# Designing a minibinder for the ribonuclease P protein

The target is the protein component of gammaproteobacterial ribonuclease P, the enzyme that trims precursor tRNAs. The site spans a helix, neighboring hydrophobic strands and a lysine-rich loop.

Target: MNYRFTRAQRLLTPADYSRTFDHPFRSSDRYFTVLAKAQAEKGQGRLGLAIAKKQLKKAHDRNLVKRIVRESFRLQQEKLTGFDIVVLVKGNVSLDNRQLLHQSLKQHWERIEKL

Starting binder, 79 residues: QEEEEEEEEEGNEEENKKVVMKLLKMLEYLLDPSDKKELEKMIKRLRKMLKKGGGLSKRVKRMIKFFIKMANEKLEELQ

Modelled complex:
Amino acid sequence: MNYRFTRAQRLLTPADYSRTFDHPFRSSDRYFTVLAKAQAEKGQGRLGLAIAKKQLKKAHDRNLVKRIVRESFRLQQEKLTGFDIVVLVKGNVSLDNRQLLHQSLKQHWERIEKL
Amino acid sequence: QEEEEEEEEEGNEEENKKVVMKLLKMLEYLLDPSDKKELEKMIKRLRKMLKKGGGLSKRVKRMIKFFIKMANEKLEELQ
């Protein structure tokens, strides 16, 4: 299995996003809101990200959160086949406890898999 | 019979694209928990976009409604 996060795995267009926001499955906790929309034709899962900028002011911290989310998605990509996914990173995300972020994301992925 | 929202989106594609791009830009600020006034202004802006959006697809209008819902939920968190 190639665990690389590729360009094909990114939500790229405005149409992709509007479709994903249209009656999505929604899973939310204190760190993330995860939106999932079934693809019309099942293919590789795709990921879009939105991060609160005012509370994660340091670019390094924002990039680290992006890396954590992308790595978690990449490691679970077989479970996420057929879905377009948007992860909304809340402003109260703390990098002091990265394991909790990973655990939170894993639970969100598992909820999507059971769809 | 019933017309799918996805098919209607192409009829006003450029306008829909521009609105979606604005919404995505706004999203970074919607995720900020710190300011009720900013959220209230954003909700007002979103409602205005919905009211003036006669040429927008039903899908884009539903996206605007989803953003209003998120903003209201965030506003509740700040209380």
């Amino acid at each position: 299995m190639n665990y690389r996060f590729t360009r094909a795995q990114r939500l790229l267009t405005p149409a992709d996003y509007s479709r994903t926001f249209d009656h999505p499955f929604r899973s939310s906790d204190r760190y993330f809101t995860v939106l999932a929309k079934a693809q019309a034709e099942k293919g590789q899962g795709r990921l879009g990200l939105a991060i609160a900028k005012k509370q994660l002011k340091k670019a390094h911290d924002r990039n680290l959160v992006k890396r954590i989310v992308r790595e978690s998605f990449r490691l679970q990509q077989e479970k996420l086949t057929g879905f377009d996914i948007v992860v909304l990173v809340k402003g109260n995300v703390s990098l002091d406890n990265r394991q909790l972020l990973h655990q939170s994301l894993k639970q969100h992925w598992e909820r999507i898999e059971k769809l | 019979q019933e017309e799918e929202e996805e098919e209607e989106e192409e009829g006003n594609e450029e306008e829909n694209k521009k609105v979606v791009m604005k919404l995505l830009k706004m999203l970074e600020y919607l995720l900020d928990p710190s300011d009720k006034k900013e959220l209230e202004k954003m909700i007002k802006r979103l409602r205005k976009m919905l009211k003036k959006g006669g040429g927008l697809s039903k899908r884009v209008k539903r996206m605007i409604k989803f953003f209003i819902k998120m903003a209201n939920e965030k506003l509740e968190e700040l209380q």

All structures and effects on binding described here are computed predictions, not laboratory measurements. Each trial mutates the template, meaning the best design so far. Residues belong to the binder unless labelled as the target's.

## Trial 1

Problem: Arg59 lies against target Ser18 and Arg19 and pairs with target Asp22, Met70 grazes the target, and Lys25 has no steady partner. What follows from Lys25 to Asp, Arg59 to Gln and Met70 to Tyr?

Solution: The predicted effect is strongly negative. No reliable complex emerges, so the lost charge pair is only a possible cause.

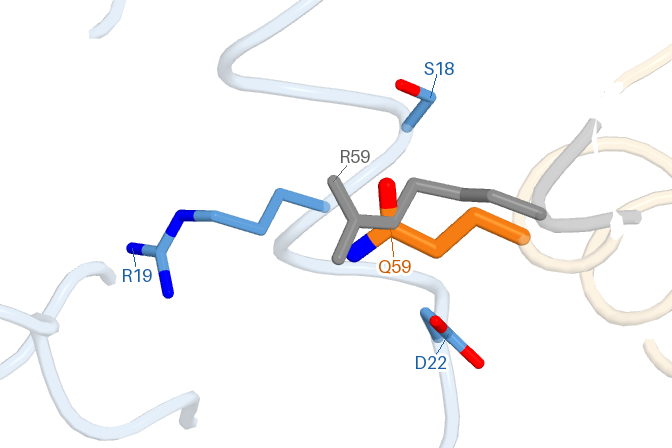
Arg59 to Gln overlaid on the template's pose, with the old side chain gray, the new orange, and target Ser18, Arg19 and Asp22 blue. The close-ups each come from a single predicted structure, whose polar contacts are dashed; the text follows the consensus of the predictions, so the two can differ.

## Trial 2

Problem: Val20 touches target Pro14, while Glu9 and Asp35 lack steady contacts. What do Glu9 to Pro, Val20 to Ile and Asp35 to Ser do?

Solution: They are predicted to be tolerated, and the template stays. Ile20 also reaches target Ser18, while Tyr29 leaves target Lys54, perhaps an even trade.

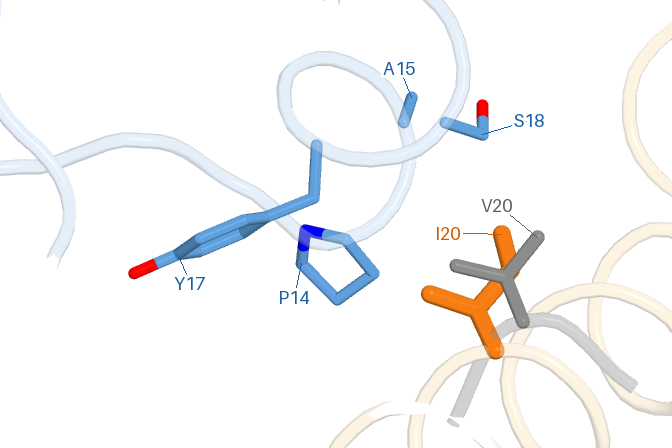
Val20 to Ile beside target Pro14, Tyr17 and Ser18.

## Trial 3

Problem: Glu38 and Glu73 form salt bridges with target Lys54 and Arg26 respectively, and Phe67 meets target Phe21. How do Glu38 to Asp, Phe67 to Tyr and Glu73 to Gln fare?

Solution: This set is predicted to be damaging. Asp38 and Tyr67 keep their partners, but neutral Gln73 only brushes target Arg26, so the missing bridge may contribute.

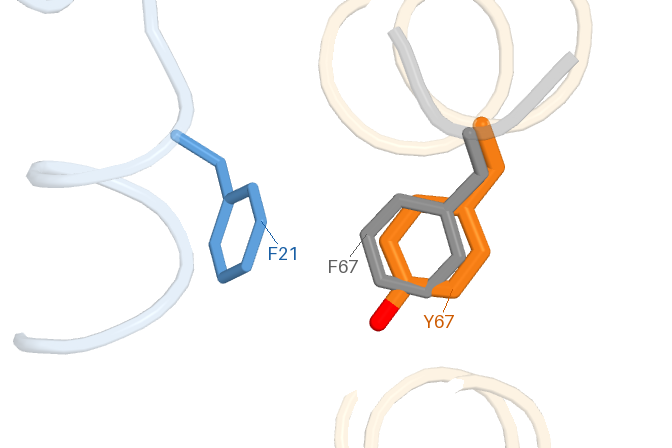
Phe67 to Tyr beside target Phe21.

## Trial 4

Problem: Glu28 pairs with target Lys53 and Glu38 with target Lys54, while Leu31 nestles against target Ala50, Ile51, Ala52 and Leu88. What about Glu28 to Arg, Leu31 to Phe and Glu38 to Tyr?

Solution: The predicted effect is negative. Arg28 sits near positive target Lys53 and Arg62, Phe31 retains only target Leu88, and Tyr38 loses contact. Repulsion and poorer fit probably combine.

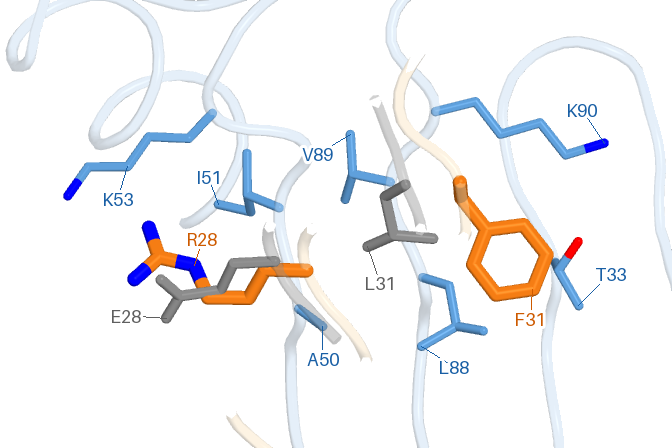
Leu31 to Phe and Glu28 to Arg near target Ala50, Lys53 and Leu88.

## Trial 5

Problem: Binder Arg62 pairs with target Asp22, Phe66 rests on target Phe21, Pro24 and Leu35, and Glu6 has no partner. What comes of Glu6 to Gln, Arg62 to Met and Phe66 to His?

Solution: They are predicted to be severely damaging, leaving no dependable placement. Removing a salt bridge while making a hydrophobic contact more polar could explain it.

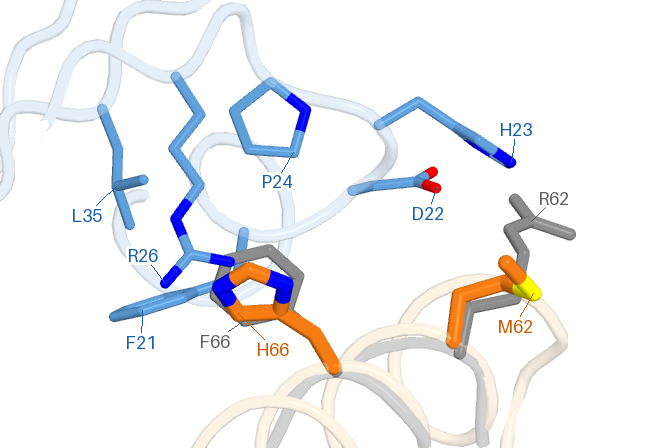
Phe66 to His and Arg62 to Met overlaid near target Phe21, Asp22, Pro24 and Leu35.

## Trial 6

Problem: Met63 touches target Ser18 and Phe21, while Arg62 and Glu73 bridge to target Asp22 and Arg26. What happens with Arg62 to Gln, Met63 to Tyr and Glu73 to Asp?

Solution: A large negative effect is predicted, and the binder's position becomes uncertain. Tyrosine may crowd a space that flexible methionine fits, although the altered salt bridges could also matter.

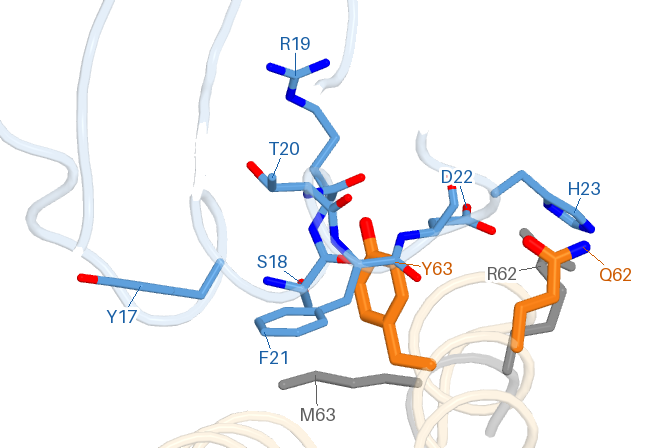
Met63 to Tyr and Arg62 to Gln overlaid near target Ser18, Phe21 and Asp22.

## Trial 7

Problem: Leu24 contacts target Tyr17, while Arg59 and Glu73 pair with target Asp22 and Arg26. Where do Leu24 to Gln, Arg59 to Glu and Glu73 to Tyr lead?

Solution: The combination is predicted to be highly damaging, with no trustworthy pose. Plausibly Glu59 repels target Asp22, and polar Gln24 suits an aromatic surface poorly.

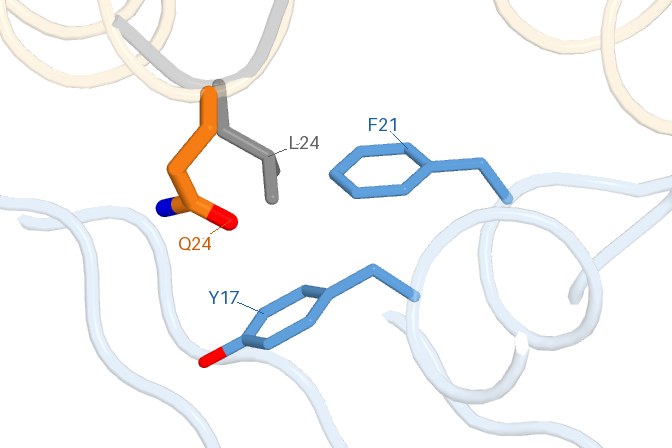
Leu24 to Gln overlaid near target Tyr17 and Phe21.

## Trial 8

Problem: Glu6 and Glu9 in the first helix and Gly54 in a loop make no steady target contact. Do Glu6 to Ala, Glu9 to Pro and Gly54 to Glu matter?

Solution: The predicted effect is neutral, and the template stands. Tyr29 slips off target Lys54, but the mutated positions remain outside the interface, which likely explains the tolerance.

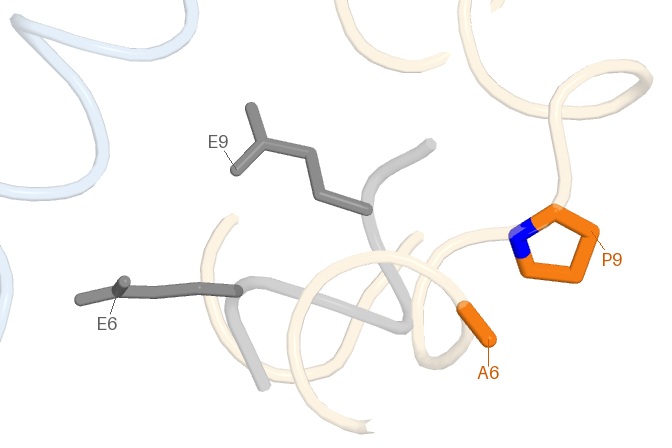
Glu9 to Pro and Glu6 to Ala, with the binders superimposed and no target residue nearby.

## Trial 9

Problem: Leu24 touches target Tyr17, Phe67 meets target Phe21, and Met70 grazes target Arg26 and Leu88. What results from Leu24 to Glu, Phe67 to Tyr and Met70 to Leu?

Solution: The prediction is strongly negative, and the binder cannot be placed reliably. Burying a charge at position 24 is a reasonable suspect, though it is not tested alone.

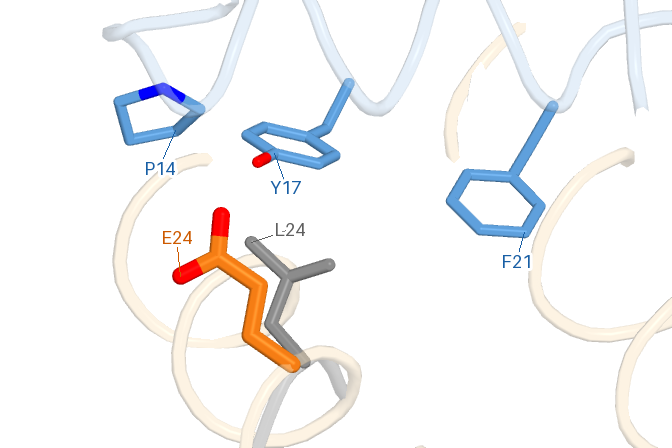
Leu24 to Glu overlaid near target Pro14, Tyr17 and Phe21.

## Trial 10

Problem: Met21, Tyr29 and Phe67 lie against target Pro14, Lys54 and Phe21 respectively. How do Met21 to Tyr, Tyr29 to Asp and Phe67 to Ile fare?

Solution: Together they are predicted to be advantageous, and all enter the template. Tyr21 keeps target Pro14, Asp29 grazes target Lys53, and Ile67 has no steady contact. Leu27 leaves target Ala50, but Glu28 gains target Ile51, Asp32 gains target Ala52, and Leu31 forms a backbone hydrogen bond with target Gly91. Closer seating along these strands and loops may supply the benefit.

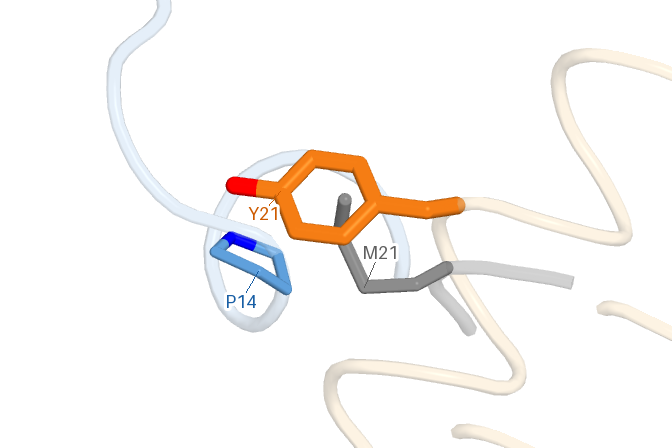
Met21 to Tyr beside target Pro14.

## Trial 11

Problem: Glu28 and Leu31 cover target Ala50 and Ile51, and Asp32 hydrogen-bonds to the backbone of target Lys53, Lys54 and Gln55. What do Glu28 to Gln, Leu31 to Phe and Asp32 to Leu do?

Solution: They are predicted to be very damaging. Phe31 shifts toward target Thr33 and Lys90, and Glu38 loses its salt bridge. Leu32 still touches the loop but cannot replace aspartate's hydrogen bonds, a likely cost.

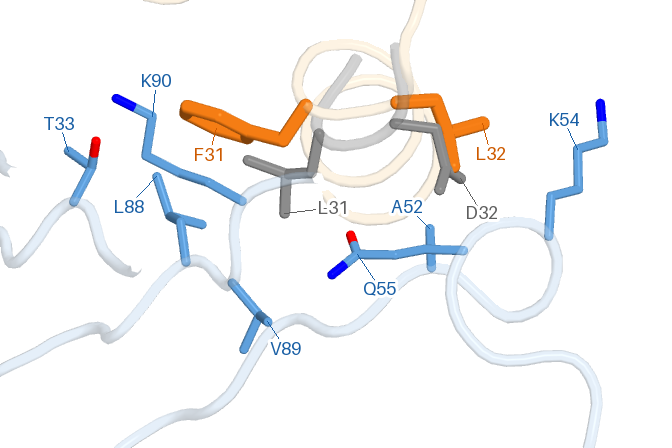
Leu31 to Phe and Asp32 to Leu near target Thr33, Lys54, Gln55 and Leu88.

## Trial 12

Problem: Val20 and Tyr21 touch target Pro14, and Glu38 pairs with target Lys54. What follows from Val20 to Gln, Tyr21 to Phe and Glu38 to Ile?

Solution: The predicted effect is sharply negative. Gln20 adds a hydrogen bond to target Ser18, but binder Phe21 only skims target Pro14, Lys17 leaves it, and the salt bridge disappears. These losses apparently outweigh the gain.

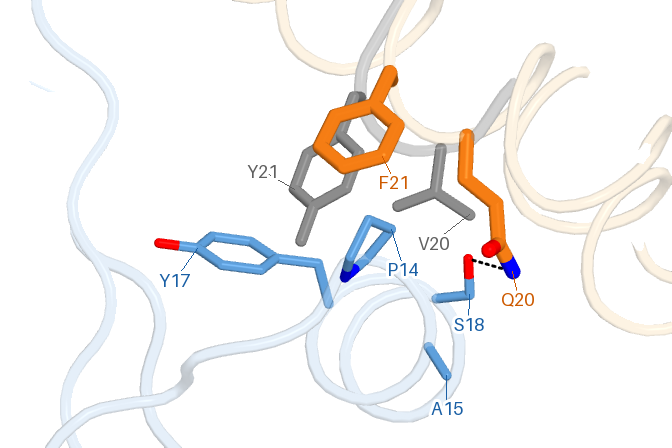
Val20 to Gln and Tyr21 to Phe beside target Pro14 and Ser18.

## Trial 13

Problem: Val20 meets target Pro14, Leu24 meets target Tyr17, and Leu27 meets target Phe21 and Leu88. What about Val20 to Leu, Leu24 to Val and Leu27 to Gln?

Solution: This is predicted to be severely damaging, and no convincing complex forms. Reshaping the first helix's hydrophobic stripe and adding a polar group probably spoils its fit.

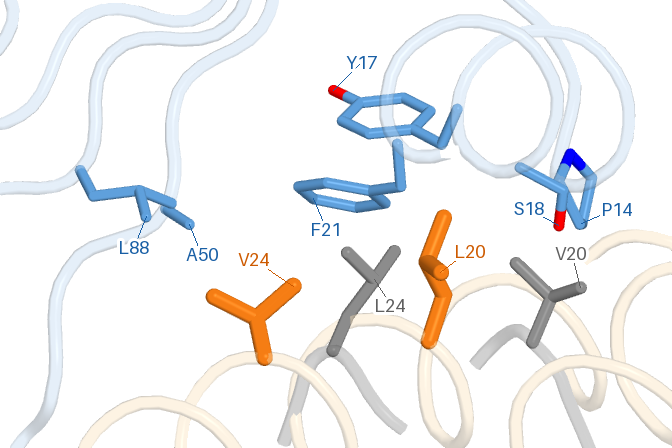
Val20 to Leu and Leu24 to Val near target Pro14, Tyr17 and Phe21.

## Trial 14

Problem: Lys25 has no steady partner, Arg59 now rests on target Ser18 and Arg19, and Met70 touches target Leu88. What happens with Lys25 to Asp, Arg59 to His and Met70 to Tyr?

Solution: The predicted effect is positive, and this becomes the template. Asp25 forms a salt bridge with target Lys53, His59 hydrogen-bonds to target Asp22, and Tyr70 lies against target Arg26. Glu28 also bonds to the backbone of target Ile51. Better charge matching plausibly helps. Asp25 and Tyr70 also appear in trial 1, so their value seems to depend on residue 59, the surrounding template, or both.

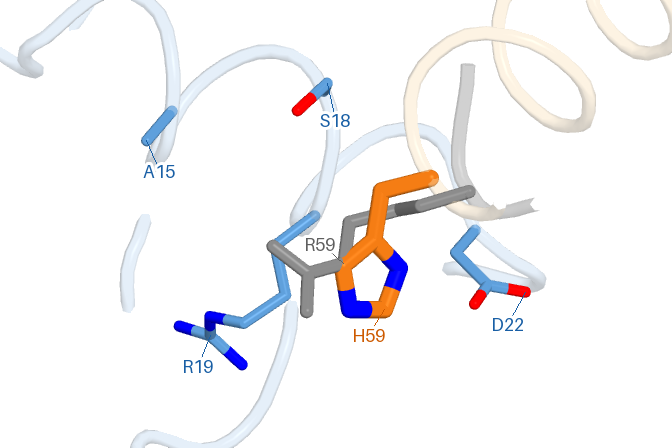
Arg59 to His beside target Ser18, Arg19 and Asp22.

## Trial 15

Problem: Glu2, Glu6 and Glu10, early in the first helix, lack steady target contacts. What comes of Glu2 to Asp, Glu6 to Ala and Glu10 to Gly?

Solution: The mutations are predicted to be tolerated but are not kept. Leu31 loses target Val89, yet the new residues stay clear of the target, presumably limiting their influence.

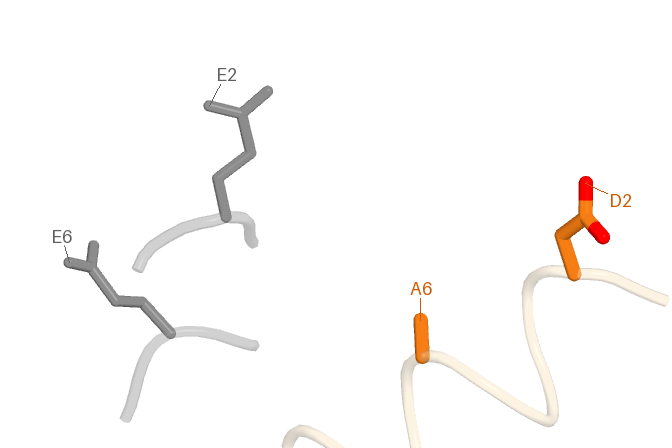
Glu6 to Ala and Glu2 to Asp, with the binders superimposed and no target residue nearby.

## Trial 16

Problem: Asp32 bonds to the target's lysine-rich loop, His59 bonds to target Asp22, and Phe66 covers target Phe21, Pro24 and Leu35. Where do Asp32 to Gln, His59 to Tyr and Phe66 to Val lead?

Solution: A strongly negative effect is predicted, without a credible pose. Valine may be too small for its patch, but separate regions change together, so the cause stays open.

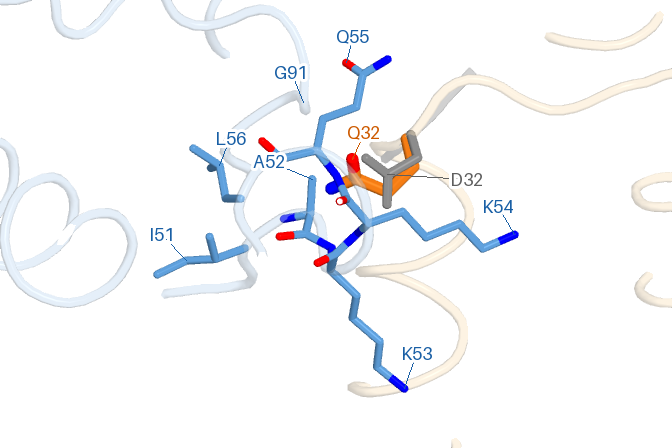
Asp32 to Gln overlaid near target Lys53, Lys54 and Gln55.

## Trial 17

Problem: Leu24 touches target Tyr17 and Phe21, Asp32 holds the target loop's backbone, and His59 bonds to target Asp22. How do Leu24 to Ile, Asp32 to Ala and His59 to Trp fare?

Solution: They are predicted to be damaging. Ile24 loses target Phe21, Ala32 scarcely reaches the loop, and Trp59 makes contact without hydrogen bonding. Glu28 gains a salt bridge while Asp29 and Glu38 lose theirs, suggesting a weakened polar network.

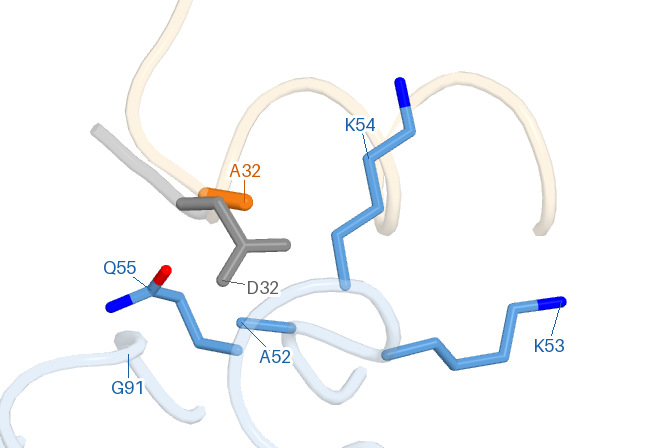
Asp32 to Ala beside target Ala52, Lys54 and Gln55.

## Trial 18

Problem: Glu28 bonds to the backbone of target Ile51, Leu31 sits among target Ala50, Ala52 and Leu88, and Asp32 grips the adjoining loop. What results from Glu28 to Arg, Leu31 to Phe and Asp32 to Glu?

Solution: The predicted effect is heavily negative. The binder shifts, Phe31 moves toward target Thr33 and Lys90, and Glu32 bonds to target Gln55 and Gly91. Asp25 and Asp29 lose target Lys53. The larger side chains probably cannot fit the original arrangement.

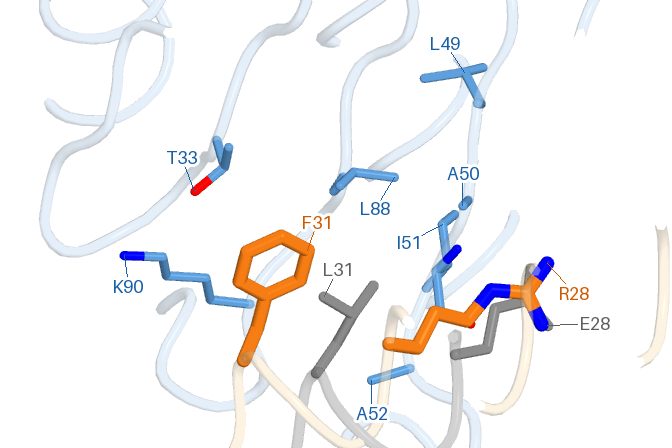
Leu31 to Phe and Glu28 to Arg near target Thr33, Ile51, Leu88 and Lys90.

## What this target wants

The best design comes from trial 14 and carries Tyr21, Asp25, Asp29, His59, Ile67 and Tyr70. It is predicted to bind better than the start, with a confidently modelled interface.

Final binder: QEEEEEEEEEGNEEENKKVVYKLLDMLEDLLDPSDKKELEKMIKRLRKMLKKGGGLSKHVKRMIKFIIKYANEKLEELQ

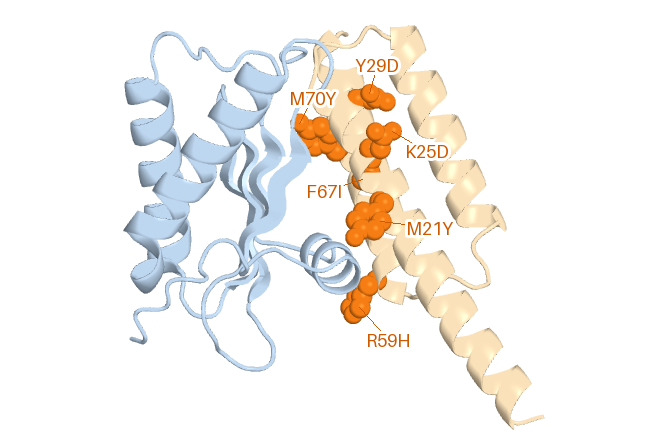
The final complex, with the target pale blue, the binder pale orange and side chains that differ from the start as orange spheres.

The predictions favor a hydrophobic center: Leu24, Leu27, Met63 and Phe66 around target Phe21, Leu31 against the target strands, and Val20 and Tyr21 on target Pro14. They favor acids at 25, 28, 29 and 38 facing target Lys53 and Lys54, with short Asp32 accepting hydrogen bonds from that loop's backbone. On the third helix, His59 and Arg62 engage target Asp22, while Tyr70 and Glu73 meet target Arg26.

Because mutations come in groups, these individual preferences are inferences. The predictions argue against polar replacements in the hydrophobic center, arginine at 28, phenylalanine at 31 and replacing Asp32, while the tested changes near the binder's amino terminus make little difference.